# Designing a minibinder against a Calditrichota glycosyltransferase

A phenylalanine at the end of a strand marks this site, with an arginine-bearing loop and a lysine-rich helix nearby. The target is a glycosyltransferase family 1 protein from Calditrichota, possibly a single domain of it.

Target sequence: MRKFNIVLANSGSDKQNFHAQCFREVVMVLKFGLEDLGFEVVCGNGLQKKCTNLILGYHFLKGKKLPPGYDCIIYQLEELDENGSLPLAVIETLRSPGAIVWDFSEQNIDFLAERGIEAVCKPIGFHPKMLRIQHRKEKDVDVLFYGSRNDRRLKILKELHGKFKLKPLFGVYGDERDHWIERSKIVVSIYYYETKYFDDVRMSYLLNNKVFTIVENTPHKKYEDFVVYADYDKIVETCEFYLQDDLHRNQTTDKSFKEFSQYPESEFLRKALSVSHLSSVPV

The starting binder has 88 residues and meets the site with its third helix: MTLEERKEEADIYILGLEAYAKSKSAGLSKKKREKLKDFADQMREVRRTSKTDVKLFPAMDQILTYAYMEVGVSSKELLAEGLKEKSK

Predicted complex (target, then binder):
Amino acid sequence: MRKFNIVLANSGSDKQNFHAQCFREVVMVLKFGLEDLGFEVVCGNGLQKKCTNLILGYHFLKGKKLPPGYDCIIYQLEELDENGSLPLAVIETLRSPGAIVWDFSEQNIDFLAERGIEAVCKPIGFHPKMLRIQHRKEKDVDVLFYGSRNDRRLKILKELHGKFKLKPLFGVYGDERDHWIERSKIVVSIYYYETKYFDDVRMSYLLNNKVFTIVENTPHKKYEDFVVYADYDKIVETCEFYLQDDLHRNQTTDKSFKEFSQYPESEFLRKALSVSHLSSVPV
Amino acid sequence: MTLEERKEEADIYILGLEAYAKSKSAGLSKKKREKLKDFADQMREVRRTSKTDVKLFPAMDQILTYAYMEVGVSSKELLAEGLKEKSK
């Protein structure tokens, strides 16, 4: 029986451990999805022999190659763009000999392929054990934003603040972020960079938890039939539209949740494992 | 950035916030100037109590965002004014 070891890279420093908290929910859904497929899953502090090691947060290794003698899957979860803030030297870790590379985004996969790195597409899916948000009956926040601060985001946030009860959160993860989600009618997702893809890390958690979300439009949309998109200059207007009718907003959320539940994590994992030549071992 | 470097940046923002809070020539209402004084006090508190940069940096971002949203003064303007005050 194949055993998986899910590893958050560079868990030794408090600073890096704090930033790695953004992957906590991805670790959880991977664990639940692999267990649904019948695999044993542990969450270790480092690489282990006699396991398939599933590594998150590779960019904290700053391009350092993985040590030999381990079976490794590296899950690339960062937005890859020549003009982004991520130093592209970090992707050298993905060239570690014998490592399998997964990525959630077809755009990232194309970016990596142009640079001689092959990656298997593994989107982030639904799991019933990921239902962690206990929505309050009375919501005292109209619009929630969480993420990193920049001028592009601040322009929209200032306009939202002038019209609605806005809560912006920066550097807030886990239970504290979820506390604010429980209190909020709308979560707004505004891209940091102008060249954007669907953010499976953020969106899968929100969709899985019945969170009404307005997502800034992007050239590379996913789930168009049930995700509410708005152009950058229409985000505030779209928030206003959905704040006026609780019933409509809630019905939209329920439809989005039902539709997303048709994309179980275990099926995305089954496909990625098959393409990676790992699916024949475990049954 | 080190915690000490971030604390130095916080001190510059405090100077900028206080300068705008005292300035009647910037076109800010009395209520907005009172908010800036409150934000300066908040910045002082998070500077004093944060033991790591990973805690201090987001707390500063929060204060600067509210200063922008409620008063209209950007972090760039606050930094420029704070540097000007520091040089006096």

All structures and outcomes here are computed rather than measured, with each effect judged by comparing how predicted interfaces score. Each step makes substitutions in the working design, the best binder so far.

## 1. Y66->H and E70->L

The binder's Y66 rests on the target's P168, and its E70 on the target's H161. What do a smaller ring and a nonpolar side chain do here?

The variant is predicted to bind far worse, with no reliable placement on the target. Histidine may cover the proline less well, and leucine cannot hydrogen bond to H161, but the two effects cannot be separated.

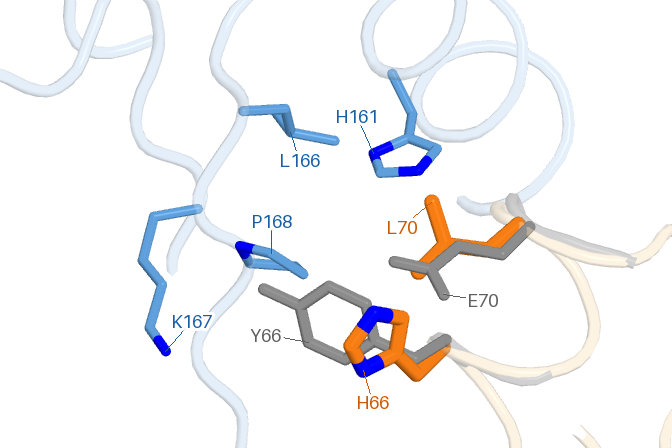
Y66->H and E70->L overlaid on the earlier pose near H161 and P168, with old side chains gray, new ones orange and target residues blue. Throughout, dashed lines are the polar contacts of just the one model drawn; some don't hold up in repeat predictions, and the text doesn't count them.

## 2. L64->V

The binder's L64 only grazes the target's R149. Does shortening it matter?

The predicted effect is strongly negative, and the binding mode becomes uncertain. So faint a contact does not explain this; leucine may help support the binder's own structure.

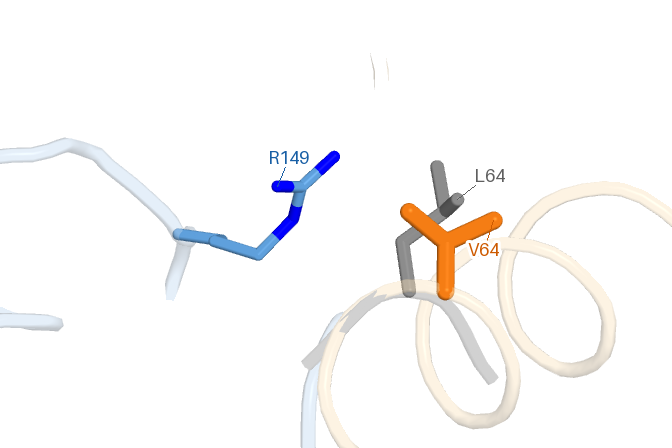
L64->V beside the target's R149.

## 3. M69->Q and K76->H

The binder's M69 lies among the target's L157, K158, H161, L166 and P168, while its K76 has no consistent partner. How do glutamine and histidine fare?

This pair is far inferior by the score and yields no trustworthy complex. A polar amide probably suits that largely nonpolar patch poorly, though K76->H may contribute.

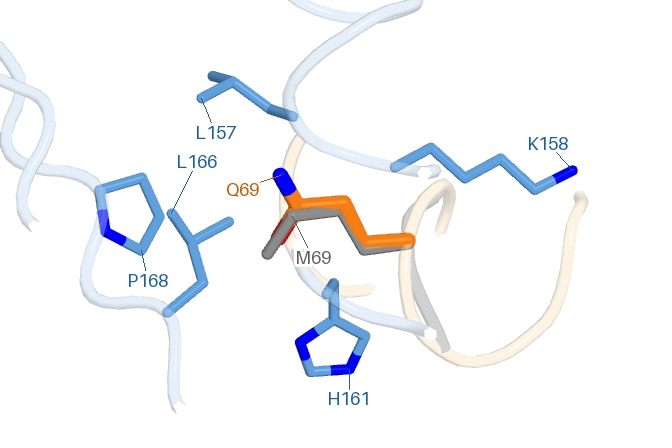
M69->Q overlaid on the earlier pose among the target's L157, K158, H161, L166 and P168.

## 4. D61->I and Y66->N

The binder's D61 forms a salt bridge with the target's R149 and touches F170, while Y66 covers the target's P168. What follows from isoleucine and asparagine?

Binding is predicted to be much weaker, with no settled pose. Losing either the charge pair or the ring against the proline could account for it.

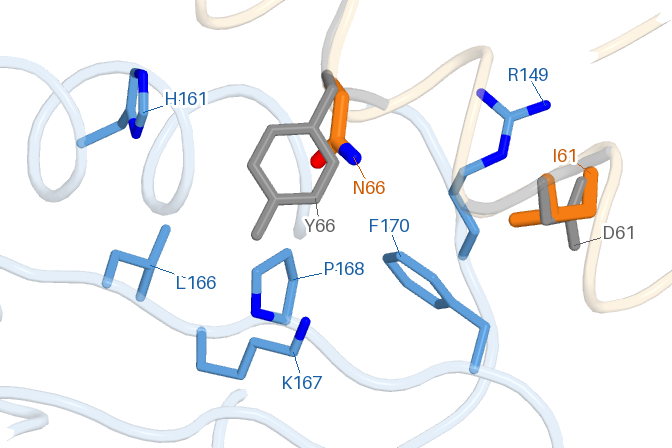
D61->I and Y66->N overlaid on the earlier pose near the target's R149, P168 and F170.

## 5. L64->K and E70->M

The binder's L64 brushes the target's R149, and E70 meets the target's H161. What if the first gains a charge and the second loses one?

The change is predicted to diminish binding sharply, leaving the binder's position unresolved. Lysine might repel R149, and methionine gives up a polar partner for H161. Neither is tested alone.

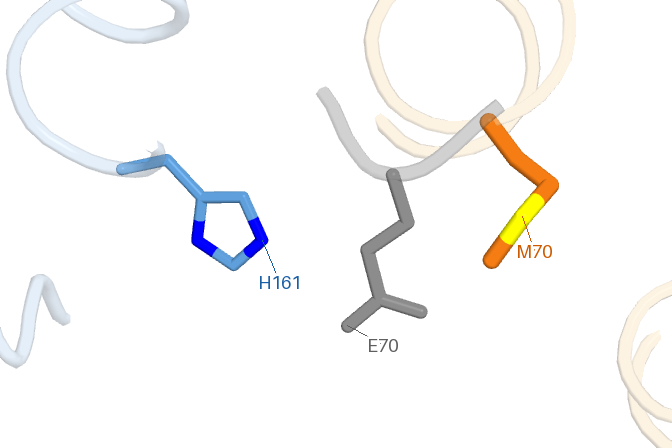
E70->M overlaid on the earlier pose beside the target's H161.

## 6. Q62->L and Y68->E

The binder's Q62 hydrogen bonds to the backbone of the target's P168, and Y68 lies against the target's L154 and K158. Can leucine and glutamate take over?

By the score, the variant is greatly inferior, and it finds no dependable pose. Leucine cannot make that hydrogen bond, and glutamate, though it could pair with K158, lacks a ring to cover L154. Either loss may matter.

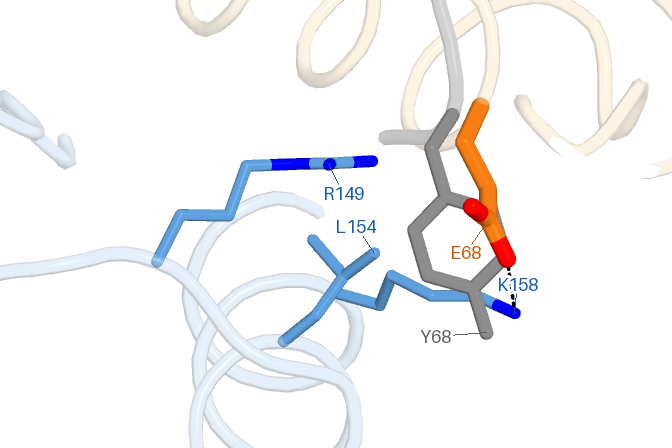
Y68->E with the target's R149, L154 and K158.

## 7. M69->V and S75->F

The binder's M69 reaches between the target's helix and strand, while S75, on the binder's fourth helix, just skims the target's R149. What happens when one shrinks and the other grows?

The design is predicted to bind much worse and cannot be placed with confidence. Valine may lack the necessary reach, or phenylalanine may crowd R149.

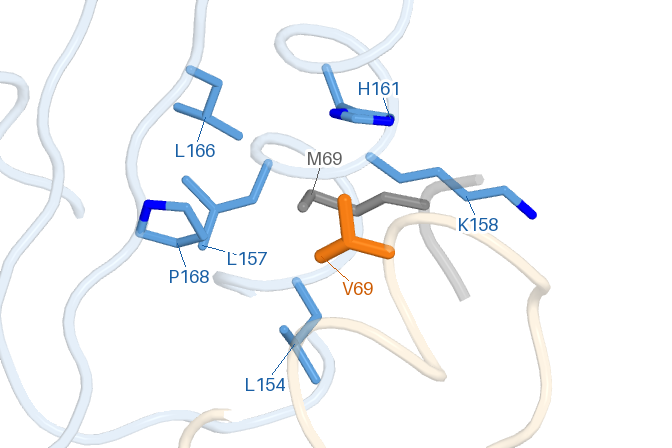
M69->V among the target's L157, K158, H161, L166 and P168.

## 8. Q62->L and T65->F

The binder's Q62 bonds to the target's backbone at P168, and T65 sits against the target's L154 and F170. How does a more hydrophobic pair perform?

A large negative effect is predicted, without a credible pose. The hydrogen bond is no longer possible, and the ring may not fit, so the cause is ambiguous.

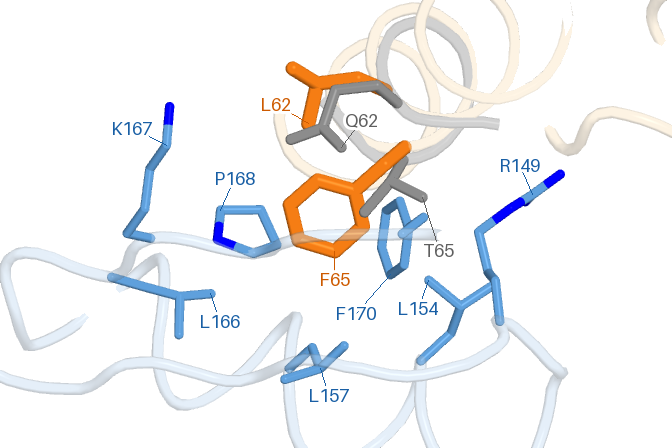
Q62->L and T65->F near the target's L154, P168 and F170.

## 9. M69->Y and E70->L

The binder's M69 and E70 both touch the target's H161, with M69 extending to L157 and L166. What do tyrosine and leucine bring?

The variant is predicted to bind far more weakly, and its docking is uncertain. A rigid ring may fit less well than flexible methionine. However, E70->L also appears in step 1 and could be responsible.

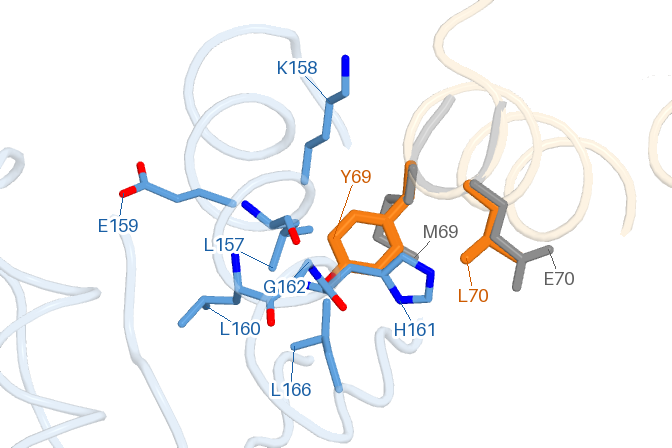
M69->Y and E70->L overlaid on the earlier pose near the target's L157, K158, H161 and L166.

## 10. V54->G and Y68->H

The binder's V54 contacts the target's K15 and F18, and Y68 contacts the target's L154 and K158. What is the effect of trimming both?

Predicted binding is much worse, and no convincing complex emerges. Both substitutions remove nonpolar surface, and glycine may also loosen the helix.

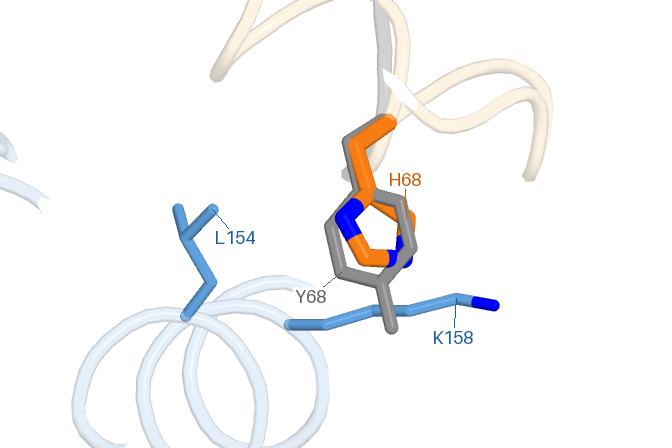
Y68->H overlaid on the earlier pose beside the target's L154 and K158.

## 11. T65->E

The binder's T65 touches the target's L154 and F170, not far from R149. How does an acid fare here?

This substitution is predicted to diminish binding greatly, with no reliable pose. Glutamate probably brings too much length and charge between two hydrophobic residues.

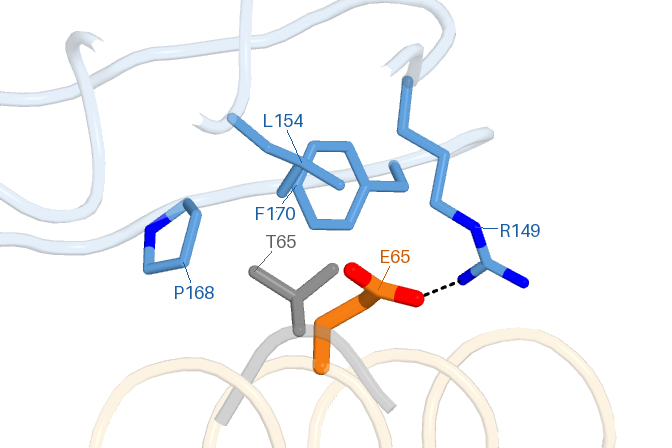
T65->E among the target's R149, L154, P168 and F170.

## 12. T65->A

What if the binder's T65, against the target's L154 and F170, is cut back to a methyl group?

The variant is predicted to bind better and becomes the working design. A65 keeps the contact with F170 but loses L154. A small, nonpolar, helix-favoring residue seems to suit this spot, consistent with the results for glutamate and phenylalanine.

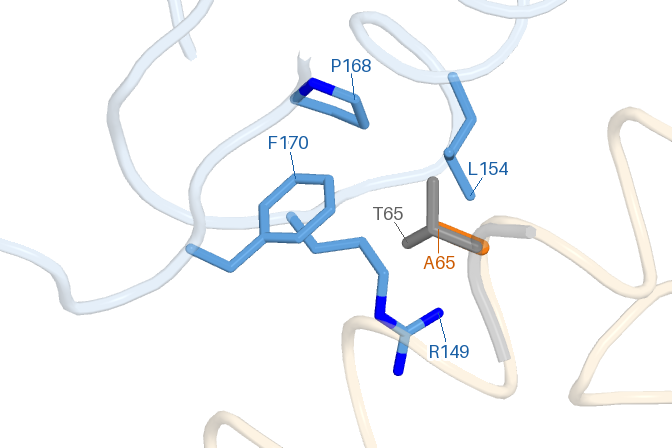
T65->A among the target's R149, L154, P168 and F170.

## 13. P58->S and K76->E

In the working design, the binder's P58 lightly touches the target's F170 and G171, and K76 now forms a salt bridge with the target's D151. What comes of adding a hydroxyl and reversing a charge?

The pair is superior by the score, and both substitutions carry forward. S58 hydrogen bonds to the backbone of F170, while E76 sits near the like-charged D151 and the binder's V54 loses the target's K15. The new bond plausibly outweighs those costs, though neither substitution is isolated.

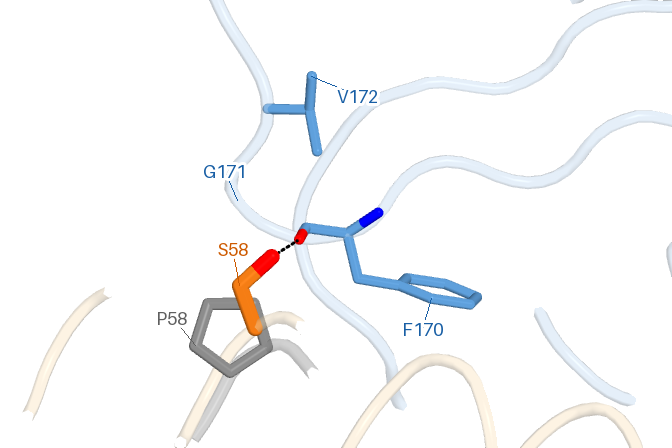
P58->S beside the target's F170, G171 and V172.

## 14. K22->A and V54->F

The binder's K22, on its first helix, has no lasting target contact, and V54 rests on the target's F18. What do alanine and phenylalanine change?

Predicted binding is about the same, so the working design stays as it is. F54 touches the target's G171 as well as F18, and A22 remains out of contact. There appears to be room for a ring, with no evident benefit.

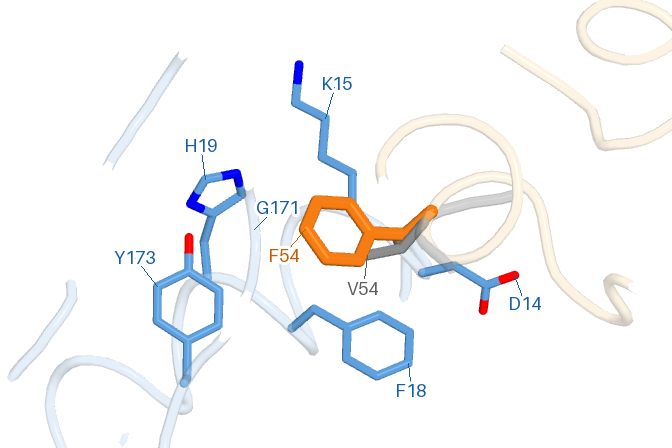
V54->F near the target's D14, K15, F18 and G171.

## 15. D61->G and A65->P

The binder's D61 pairs with the target's R149, and both D61 and A65 touch the target's F170. How do glycine and proline behave here?

The predicted effect is heavily negative, and the pose becomes unreliable. The salt bridge cannot form, and both new residues tend to disrupt helices, so several causes are plausible.

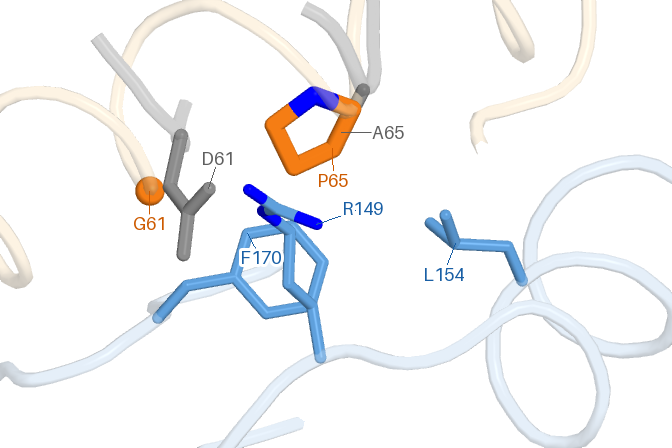
D61->G and A65->P near the target's R149, L154 and F170.

## 16. I14->T and F57->K

Neither I14 on the binder's first helix nor F57 on its third makes steady contact with the target. Does making them polar matter?

The pair is predicted to boost binding greatly, and both substitutions are kept. Neither T14 nor K57 gains a steady target contact, so their contacts do not explain the gain. One or both may alter how the binder's helices sit together.

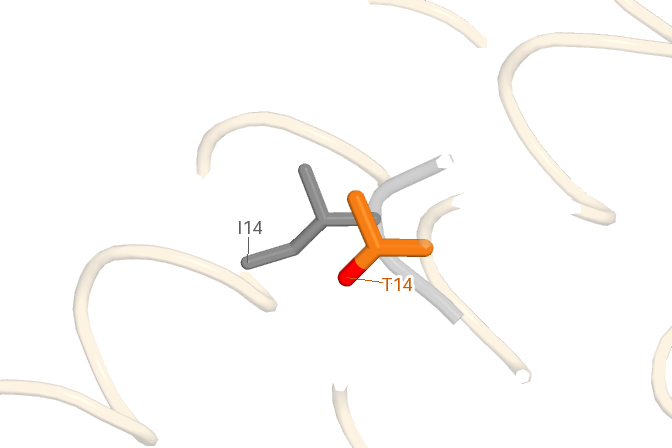
I14->T, with no target residue close enough to be drawn.

## The resulting design

The best design combines I14->T, F57->K, P58->S, T65->A and K76->E. It is predicted to bind far more tightly than the start, with a confidently modelled interface.

Final sequence: MTLEERKEEADIYTLGLEAYAKSKSAGLSKKKREKLKDFADQMREVRRTSKTDVKLKSAMDQILAYAYMEVGVSSEELLAEGLKEKSK

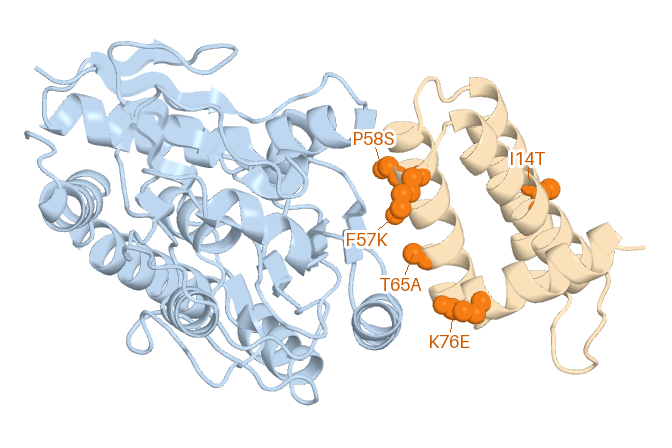
The whole final complex, with the target pale blue, the binder pale orange and side chains that differ from the start as orange spheres.

## What this target wants

The predictions favor a helix laid across the target's F170, with a small nonpolar residue at binder position 65. Around it, the binder's D61 forms a salt bridge with the target's R149, while S58 and Q62 hydrogen bond to the target's backbone at F170 and P168.

Further along, the favored design keeps aromatic Y66 on the target's P168 and H161, aromatic Y68 on L154 and K158, and flexible M69 on L157, K158 and H161. The binder's E70 hydrogen bonds to H161. Most of these preferences are tentative because they come from paired substitutions.

At the edges, the binder's T52 and V54 meet the target's D14, with V54 also on F18, while its L64 packs against R149 and its S75 hydrogen bonds to that arginine. Polar residues at binder positions 14 and 57 are favored as a pair. The binder's E76 remains near the target's D151 and is not shown to help.

The predictions argue most directly against glutamate at position 65 and valine at 64. They also discourage bulk at 65, glycine or proline in the contact helix, and replacing D61, Q62, M69, E70 or either interface tyrosine.